# A Nanobody Against a DUF285 Domain-Containing Protein, Edit by Edit

The target is a DUF285 domain-containing protein from Phocaeicola, and the binder is a nanobody. Each chain is numbered sequentially as shown.

Target: MSKLYKPGSLKELRELVNNETVCLGDIDTSLITDMSWLFCDSKRTDFDGLETWDTSHVTTMERMFLRAKYFNHPIGNWDVSSVTNMECIFCGCSNFISR

Starting nanobody: EVQLVESGGGLVQPGGSLRLSCAASGFTINDYAIAWFRQAPGKEREGVSGIVVSVGFKYYADSVKGRFTISSDNAKNTVYLQMNSLRPEDTAVYYCARSDPYDGGYLSTSAIDYWGKGTLVTVSS

Folding the sequences together gives this model.
């Protein structure tokens, strides 16, 4: 079964993740190679569906969750074998964990 | 007192498997990144694999992708490295290491604030 959205660029992906009506699990990320800064300063508290993203072609996740205060969602199944830049992917998330 | 205690090292034939354990005390692994490094004789210590435990984010050196699997068990406060298809070049002392998950120094020794004492893995040809 196909997902509802298939963005071809980081710009399109960012527009989808910032749209309140779009469920993250409905996004097919298989064309995306750059996820840098995607959730920077995000105020999202619900990341359901993020675990289903295809990250196998992603080459950078630089600052992907920079200061995403509420990010604490399981992403252990992500294939990050193509990622060469993870600089500060979770910088600033520690405030959320400190409760 | 922070401690990281590695176990599971030993002698194994090429193509064999070993499972390393890193038992942590003095802190909860869920608040940190835990990584494995290795050092062969005469070589620099190099990153092997790591995990940001709270979110399960895992990363691997290119030389071990597809052969090694990192995992964690919060209830036991322990991180594991399953090493399959072992080769003579995997022979090294393996160290468990702790770092701040939020500084982004994955597989870099400069990001490590605590080291275990290491466990020897020997893959004999």
């Amino acid at each position: 079964m196909s997902k509802l959205y298939k963005p071809g660029s980081l710009k399109e992906l960012r527009e989808l993740v910032n749209n309140e009506t779009v469920c993250l699990g409905d996004i097919d990320t298989s064309l995306i190679t750059d996820m840098s800064w995607l959730f920077c300063d995000s105020k999202r508290t619900d990341f359901d569906g993020l675990e289903t993203w295809d990250t196998s072609h992603v080459t950078t996740m630089e600052r992907m969750f920079l200061r995403a205060k509420y990010f604490n969602h399981p992403i252990g199944n992500w294939d990050v074998s193509s990622v060469t830049n993870m600089e500060c992917i979770f910088c600033g998330c520690s405030n959320f964990i400190s409760r | 007192e922070v401690q990281l205690v590695e176990s599971g090292g030993g002698l194994v034939q090429p193509g064999g498997s070993l499972r390393l354990s890193c038992a942590a005390s003095g802190f909860t692994i869920n608040d940190y990144a835990i990584a494995w490094f290795r050092q062969a004789p005469g070589k620099e210590r190099e990153g092997v694999s790591g995990i940001v435990v709270s979110v399960g984010f895992k990363y691997y050196a290119d030389s071990v992708k597809g052969r090694f699997t990192i995992s964690s068990d919060n209830a036991k406060n322990t991180v594991y490295l399953q090493m399959n298809s072992l080769r003579p070049e995997d022979t090294a002392v393996y160290y468990c290491a702790r770092s701040d998950p939020y500084d982004g120094g994955y597989l870099s020794t400069s990001a490590i604030d605590y080291w275990g004492k290491g466990t020897l893995v020997t893959v004999s040809s």

Structures and outcomes alike are computed, not measured: each change in binding reflects how favorably a structure prediction model rates that variant's interface.

## 1. p.Tyr106Arg

The first edit replaces a CDR3 aromatic with a long, positively charged side chain. In the starting nanobody, the parent here, Tyr106 packs against Met86 and Ile89 of the target.

The edit is predicted to be advantageous. Arg106 makes no lasting contact of its own. Elsewhere, binder residues Val52 and Val55 now pack on target Phe96 and Asp31 on Ile97, while Tyr102 leaves Ser94. The tyrosine's contacts were apparently dispensable, and a charged side chain is at ease in water. Arg106 is carried forward into the new parent.

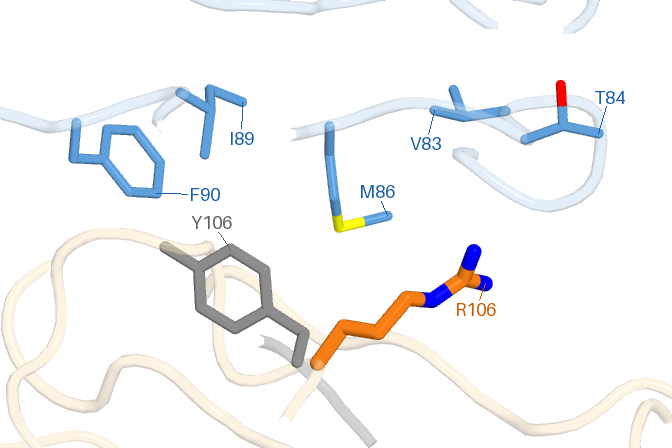
Close-up of p.Tyr106Arg, with the old side chain in gray, the new one in orange and target residues, including Met86 and Ile89, in blue. Each close-up shows one of several predicted models, with close polar atoms joined by dashes; the text goes by what most predictions agree on, which may be fewer bonds.

## 2. p.Asn30Phe and p.Ser54Tyr

This variant places an aromatic ring in CDR1 and another in CDR2. In the parent, Asn30 only grazes target Phe96, and Ser54 makes glancing contact with Asn72 and Phe96.

The modelled interface deteriorates. Phe30 settles on nothing, whereas Tyr54 packs on Asn72 and Phe96 and its side chain hydrogen-bonds to the backbone of Asn95. More contact at position 54 therefore does not bring a better prediction. One possible reason is that such bulky rings are hard to accommodate here, but the pair cannot be separated. The parent keeps Asn30 and Ser54.

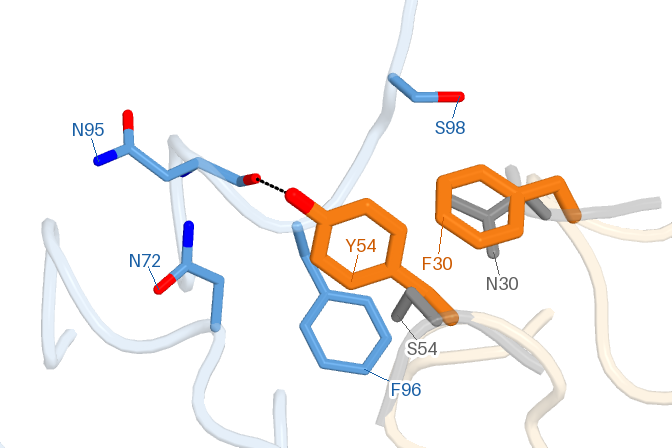
Close-up of p.Ser54Tyr and p.Asn30Phe, with target residues Asn72, Asn95, Phe96 and Ser98.

## 3. p.Tyr59Ala and p.Arg106Ile

Here a CDR2 tyrosine is cut back to alanine, and the CDR3 arginine becomes a branched, nonpolar isoleucine. Tyr59 packs on target Met86 in the parent; Arg106 has no steady partner.

This is a poorer predicted binder. Ala59 still reaches Met86, and Ile106 finds no partner. Val52 and Val55 lose Phe96, and Phe57 loses Val80, despite new hydrogen bonds from Lys65 to the backbone of Val83 and between the backbones of Tyr102 and Gly92. Alanine probably offers Met86 too little surface, although Ile106 may share the blame. Neither edit is kept.

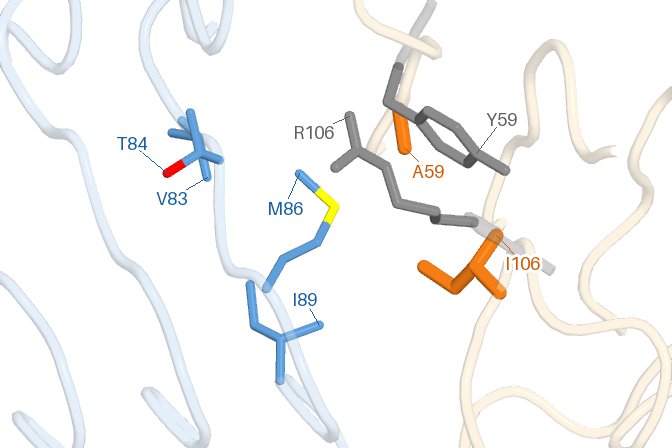
Close-up of p.Tyr59Ala and p.Arg106Ile, with target residues Val83, Thr84, Met86 and Ile89.

## 4. p.Tyr59Arg and p.Arg106Ser

The same two positions change again, this time to a long, charged side chain at 59 and a small, polar one at 106. As before, the parent's Tyr59 lies against Met86 and its Arg106 touches nothing steadily.

The predicted effect is positive. Arg59 maintains the packing on Met86, and Ser106 remains without a partner. Arginine's long, partly aliphatic side chain can plausibly cover a methionine while its charge stays compatible with water. The edits were made together, so neither can claim the gain alone. Both Arg59 and Ser106 enter the new parent.

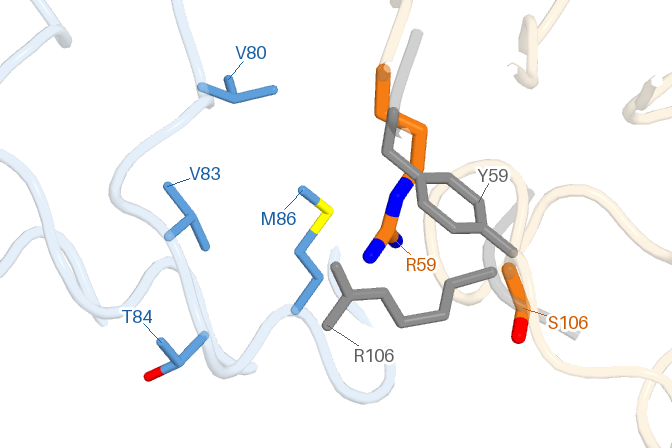
Close-up of p.Tyr59Arg and p.Arg106Ser, with target residues Val80, Val83, Thr84 and Met86.

## 5. p.Pro101Ser

Pro101, in CDR3, packs on target Phe96 and Ile97. The edit exchanges this nonpolar ring for a small hydroxyl-bearing side chain.

The edit is predicted to be damaging. Ser101 has only fleeting contact with Phe90 and Phe96. Asp31 stops packing on Ile97 and gives up its side-chain hydrogen bond to the backbone of Ser98, while Ser54 gains packing on Phe96. A polar side chain is likely a poor match for this greasy patch. The parent retains Pro101.

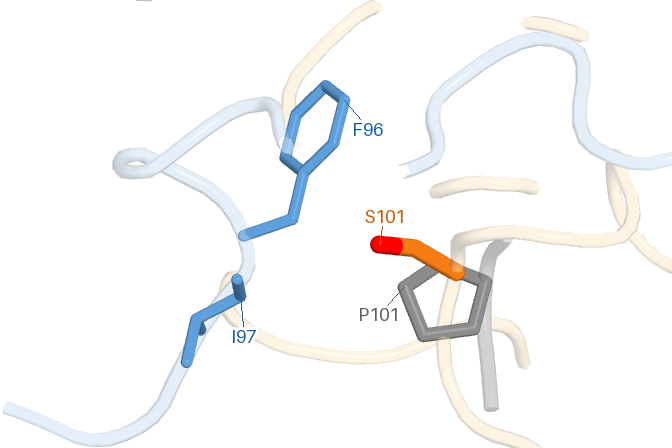
Close-up of p.Pro101Ser, with target residues Phe96 and Ile97.

## 6. p.Pro101Ala

The same proline, still packed on Phe96 and Ile97, is now replaced by alanine, which is small but nonpolar.

This edit is tolerated, with essentially no predicted change. Ala101 holds on to Ile97 but not Phe96. Ser54 picks up Phe96 and Tyr102 picks up Arg99, while Asp31 loses its packing on Ile97 and its hydrogen bonds to Ser98. Nonpolar character may matter more here than the proline ring itself. With no improvement, the parent stays unchanged.

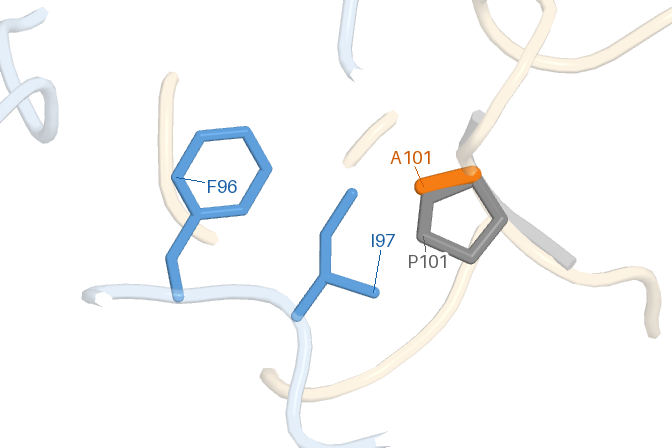
Close-up of p.Pro101Ala, with target residues Phe96 and Ile97.

## 7. p.Ser54Gly

Ser54 sits in CDR2, lightly touching target Asn72 and Phe96. The edit removes its side chain altogether.

The variant is a better predicted binder. Gly54 keeps the same light touches, and neighboring Val55 now packs on Phe90, although Asp31 loses Ile97 and Pro101 loses Phe96. These mixed changes do not clearly account for the gain; removing a polar group beside Phe96 may help. Gly54 joins the parent.

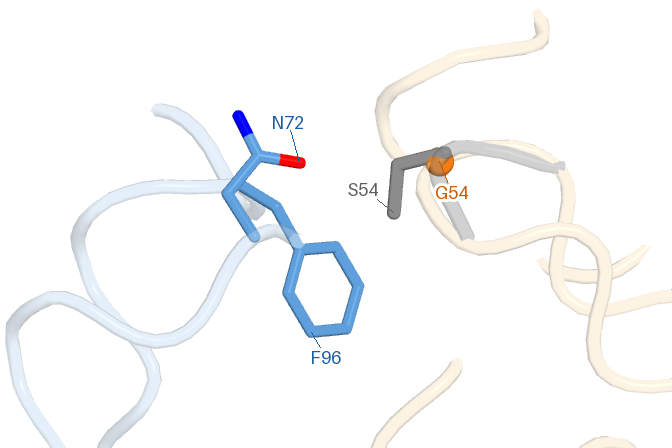
Close-up of p.Ser54Gly, with target residues Asn72 and Phe96.

## 8. p.Gly104Ala

Gly104 lies in CDR3, just brushing target Met86, Ile89 and Phe90. Alanine adds a single methyl group.

The edit is predicted to be strongly damaging. Ala104 does pack on Met86, but the salt bridge between binder Lys65 and target Asp79 disappears. Even a methyl group may be too large where the loop runs this close to the target. Gly104 stays.

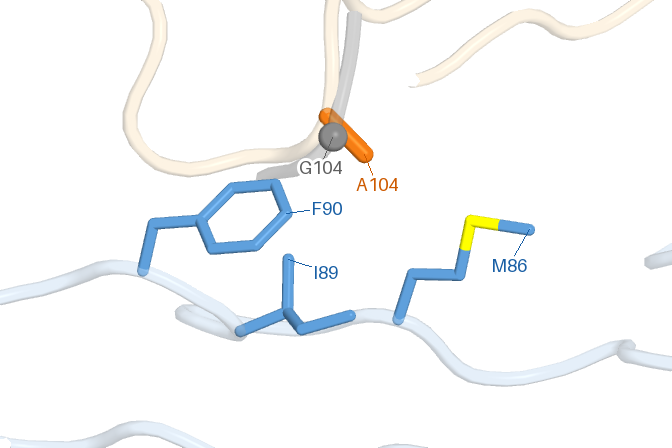
Close-up of p.Gly104Ala, with target residues Met86, Ile89 and Phe90.

## 9. p.Asp31Met and p.Gly56Tyr

In CDR1, the side chain of Asp31 hydrogen-bonds to both the backbone and the side chain of target Ser98. In CDR2, Gly56 skims Ile75 and Gly76. The edits introduce a flexible nonpolar side chain at 31 and a large aromatic one at 56.

The predicted effect is negative. Met31 packs on Ser98 and Tyr56 on Pro74, while Phe57 loses Trp78. Methionine is a poor substitute for aspartate's hydrogen bonds, which may explain part of the loss; Tyr56 may contribute too. The parent keeps Asp31 and Gly56.

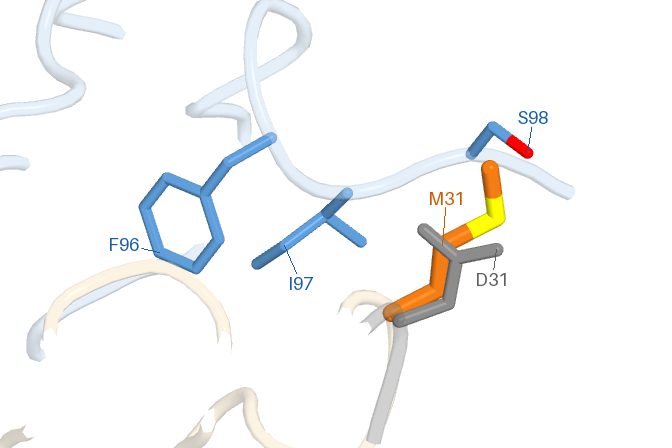
Close-up of p.Asp31Met, with target residues Phe96, Ile97 and Ser98.

## 10. p.Phe57Leu

Phe57 is buried at the heart of the CDR2 contact, packing on target Met61, Ile75, Trp78, Val80, Met86, Ile89 and Phe90. The edit trades its ring for a smaller aliphatic side chain.

The model sees almost no difference, so the edit is tolerated. Leu57 still packs on Ile75, Val80, Met86 and Phe90, but no longer on Met61, Trp78 or Ile89; Val55 also leaves Asn72 and His73. Leucine is presumably greasy enough to serve the core of this pocket. The parent retains Phe57 for now.

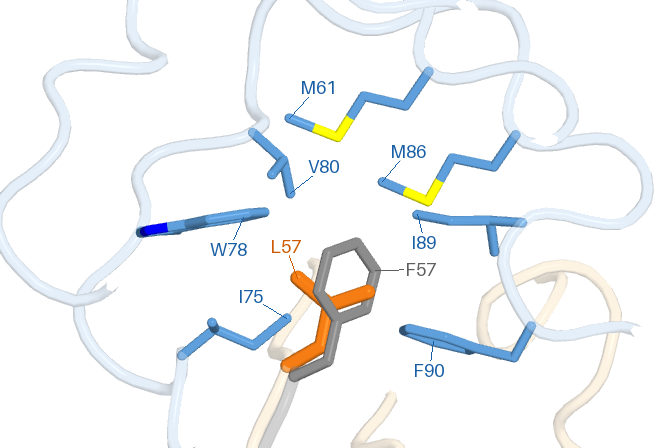
Close-up of p.Phe57Leu, with target residues Met61, Ile75, Trp78, Val80, Met86, Ile89 and Phe90.

## 11. p.Val55Ala and p.Gly56Arg

Val55 packs on target Phe71, Asn72, His73, Ile75, Phe90 and Phe96, and its backbone pairs with that of Ile75. Its neighbor Gly56 barely meets Ile75 and Gly76. This variant shrinks the first and gives the second a long, charged side chain.

The modelled interface deteriorates sharply. Ala55 packs only on Phe96, and its backbone bond to Ile75 is gone. Arg56 forms a backbone hydrogen bond with Gly76, while Val52 loses Phe96 and Phe57 loses Trp78. Alanine probably leaves too much nonpolar surface uncovered, though Arg56 could also be disruptive. Neither edit is carried forward.

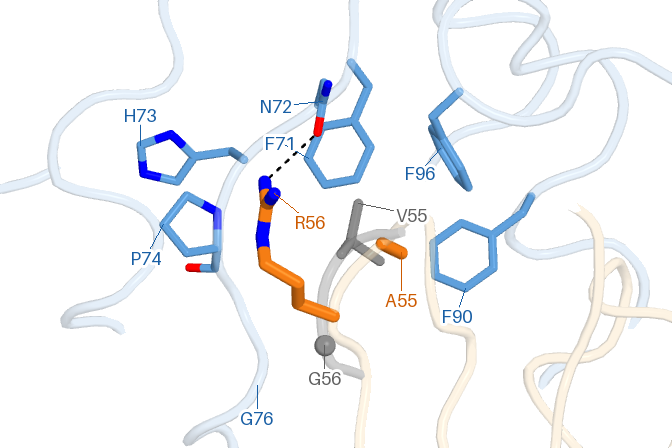
Close-up of p.Val55Ala and p.Gly56Arg, with target residues Phe71, Asn72, His73, Pro74, Gly76, Phe90 and Phe96.

## 12. p.Gly54Thr and p.Tyr102Arg

Gly54 grazes Asn72 and Phe96. Tyr102, in CDR3, pairs through its backbone with Ile89 and Phe90 and packs on Cys91 and Ile97. The edits put a branched side chain at 54 and a positive charge at 102.

Together they make a poorer predicted binder. Thr54 packs on Phe96, and Arg102 keeps the backbone pairing, packing on Phe90, Cys91 and Ile97. Val55 gains a backbone bond with Gly76 but loses Phe90, and Asp31 loses its bond to the backbone of Ser98. Arg102 also lies close to the target's Arg99, and repulsion between like charges is a plausible cost. The parent is unchanged.

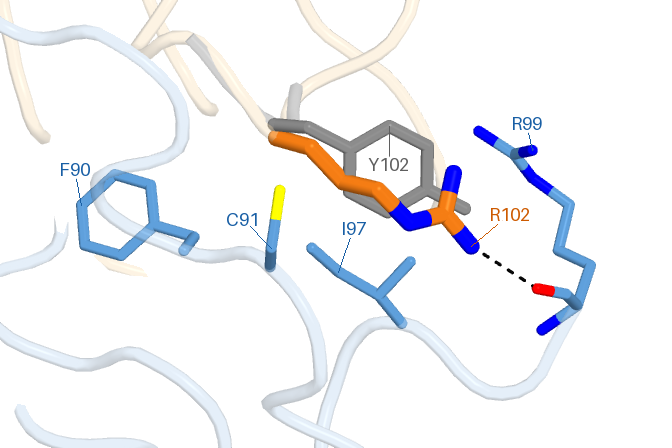
Close-up of p.Tyr102Arg, with target residues Phe90, Cys91, Ile97 and Arg99.

## 13. p.Arg59Asn and p.Pro101Ala

Arg59 packs on Met86, and Pro101 on Ile97. Asparagine shortens the first side chain and removes its charge; alanine trims the second.

The variant is predicted to be far worse. Asn59 loses Met86 and merely brushes Val80, while Ala101 still packs on Ile97. Lys65 loses its salt bridge with Asp79 and its hydrogen bond to Ser81, and Asp31 loses the backbone of Ser98. Since p.Pro101Ala was tolerated in an earlier parent, the shorter residue 59 is the likelier culprit. Arg59 and Pro101 remain.

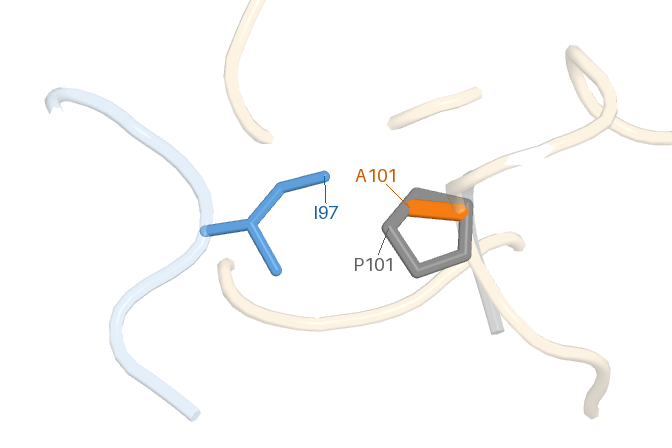
Close-up of p.Pro101Ala, with target residue Ile97.

## 14. p.Asn30Pro and p.Asp103Pro

Asn30 makes slight contact with Phe96, while the side chain of Asp103, in CDR3, hydrogen-bonds to the backbone of Cys88. Both become proline.

This pair is predicted to be severely damaging. The model cannot place either proline reliably, so their contacts cannot be read. Proline's side chain cannot replace aspartate's hydrogen bond, a likely part of the problem, but the edits are not separated. The parent keeps both original residues.

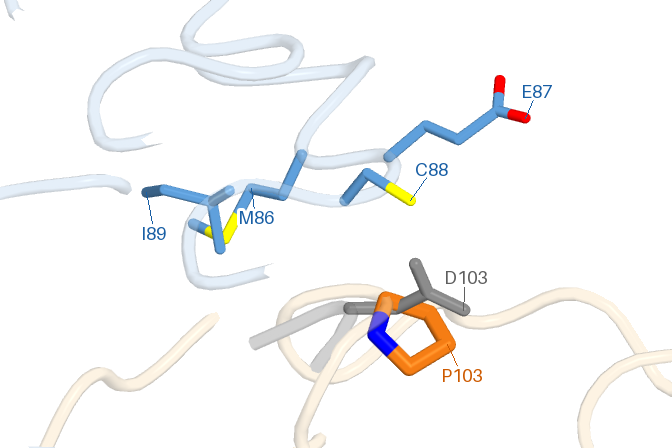
Close-up of p.Asp103Pro, with target residues Met86, Glu87, Cys88 and Ile89.

## 15. p.Tyr102Pro

Tyr102 is changed alone this time. Its backbone still pairs with Ile89 and Phe90, and its side chain packs on Cys91 and Ile97.

A large predicted loss follows. Pro102 packs on Cys91 only, and the backbone pairing vanishes. Asp31 also loses its bond to the backbone of Ser98, and Val55 its packing on Phe90. Proline has no backbone N–H to offer, so it is ill suited to a position that pairs through its backbone. Tyr102 stays.

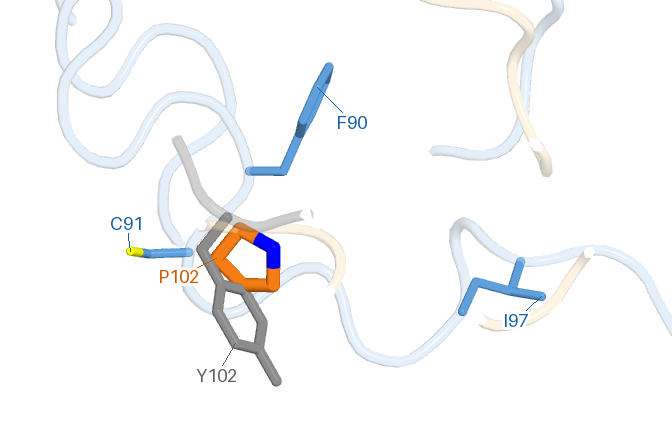
Close-up of p.Tyr102Pro, with target residues Phe90, Cys91 and Ile97.

## 16. p.Phe57Ile and p.Arg59Ser

Phe57 fills the pocket lined by Met61, Ile75, Trp78, Val80, Met86, Ile89 and Phe90, and Arg59 covers Met86. This variant installs a branched aliphatic residue at 57 and a short polar one at 59.

The predicted effect is strongly negative. Ile57 keeps Ile75, Val80, Met86 and Phe90, but Ser59 touches nothing steadily. Val55 leaves Asn72 and His73, and the Lys65–Asp79 salt bridge is lost, despite gains by Asp31 on Ile97, Pro101 on Phe96 and the backbone of Val55 with Gly76. Serine is probably too short to replace arginine's packing, though Ile57 may also contribute. Both edits are dropped.

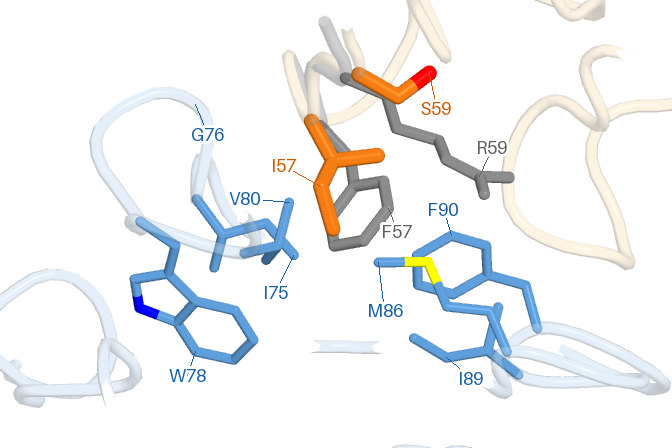
Close-up of p.Phe57Ile and p.Arg59Ser, with target residues Ile75, Gly76, Trp78, Val80, Met86, Ile89 and Phe90.

## 17. p.Asn30Ser and p.Phe57Leu

Leucine returns at position 57, where the parent's Phe57 occupies the same nonpolar pocket. It comes with a small polar replacement for Asn30, which just touches Phe96.

The pair is predicted to be advantageous. Ser30 keeps the light touch on Phe96, and Leu57 packs on Ile75, Val80, Met86 and Phe90, with Val55 again leaving Asn72 and His73. Because p.Phe57Leu alone made almost no difference in this parent, Ser30 seems to matter, by itself or in combination, yet the contacts do not show how. Ser30 and Leu57 are both carried forward.

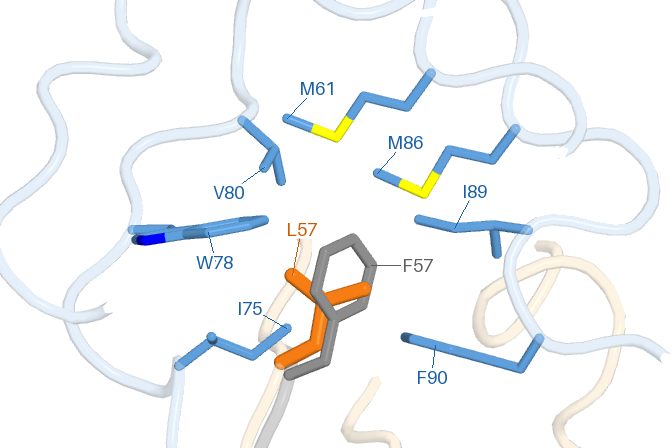
Close-up of p.Phe57Leu, with target residues Met61, Ile75, Trp78, Val80, Met86, Ile89 and Phe90.

## 18. p.Lys58Thr

Lys58, in CDR2, lightly touches target Gly76 and Val80. Threonine is shorter and uncharged.

The edit is predicted to be damaging. Thr58 makes the same light touches, so the contacts do not explain the loss; the missing positive charge is one possibility. Lys58 is retained.

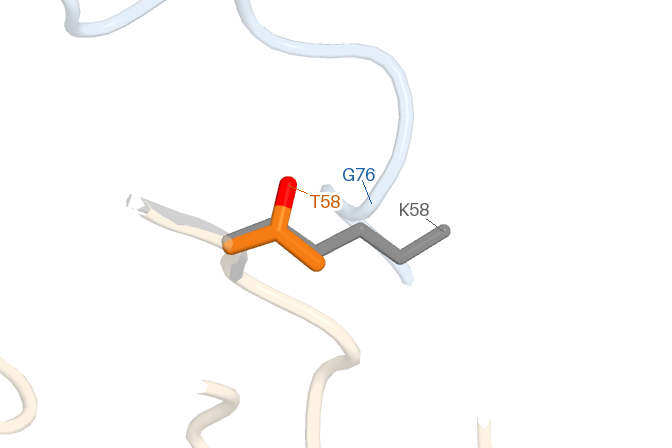
Close-up of p.Lys58Thr, with target residue Gly76.

## 19. p.Gly56Leu and p.Gly104Pro

Both edits replace glycines: Gly56, which skims Ile75 and Gly76, and Gly104, which skims Met86, Ile89 and Phe90.

The modelled interface is much poorer. Leu56 barely meets Gly76, while Pro104 packs on Ile89. Tyr102 gains packing on Phe90 and a backbone bond with Cys91, and Asp31 packs on Ile97. Against this, Arg99 loses its salt bridge with Asp100, its packing with Tyr32 and its hydrogen bond from the backbone of Asp31. Proline's added bulk and rigidity may disturb CDR3, but Leu56 cannot be excluded. The parent stands.

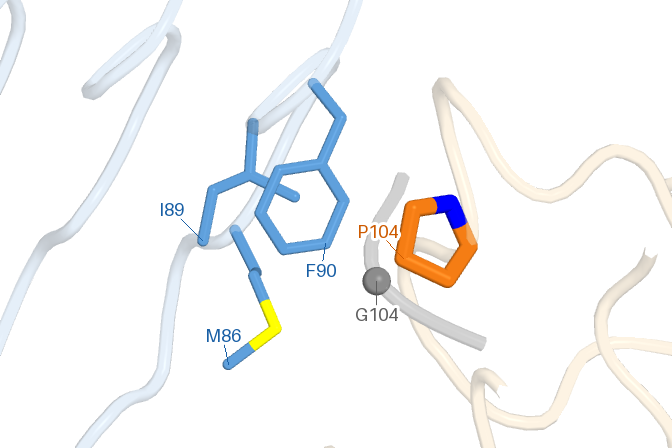
Close-up of p.Gly104Pro, with target residues Met86, Ile89 and Phe90.

## The overall best and what this target wants

The best predicted binder is the parent that emerged from p.Asn30Ser and p.Phe57Leu. It carries Ser30, Gly54, Leu57, Arg59 and Ser106, and is predicted to be far better than the starting nanobody.

Final nanobody: EVQLVESGGGLVQPGGSLRLSCAASGFTISDYAIAWFRQAPGKEREGVSGIVVGVGLKRYADSVKGRFTISSDNAKNTVYLQMNSLRPEDTAVYYCARSDPYDGGSLSTSAIDYWGKGTLVTVSS

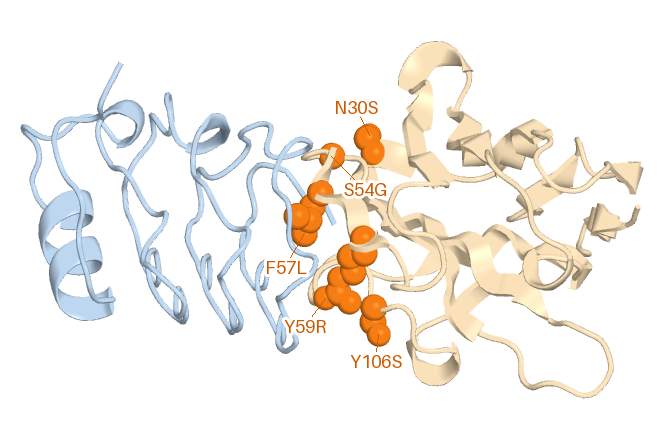
The whole final complex, with the target in pale blue, the binder in pale orange and the side chains that differ from the start as orange spheres.

The predictions favor a nonpolar CDR2 center. Val55 and Leu57 cover target Ile75, Val80, Met86, Phe90 and Phe96, joined by Val52. Leucine serves as well as phenylalanine at 57, while the losses with Ala55 and Ile57 came in pairs and remain less certain. Position 59 favors a long side chain over Met86: arginine came with a gain, and every shorter replacement with a loss, though always alongside another edit.

CDR3 needs its backbone free to pair with the target at Tyr102, which argues against proline there. Position 101 should stay nonpolar, and Gly104 should stay glycine. Asp103 probably matters for its bond to the backbone of Cys88, though it was tested only in a pair.

Charge and polarity also have their places. Asp100 bridges the target's Arg99, so added positive charge nearby looks unwise, and Lys65 bridges Asp79. Asp31 hydrogen-bonds to Ser98, but its importance is less settled, since a tolerated variant lost those bonds. Lys58 is best kept, for reasons the contacts leave open.

Finally, more contact is not always better. Position 54 favors glycine, larger residues at 56 appeared only in losing pairs, and position 106 does well with a polar residue that touches nothing.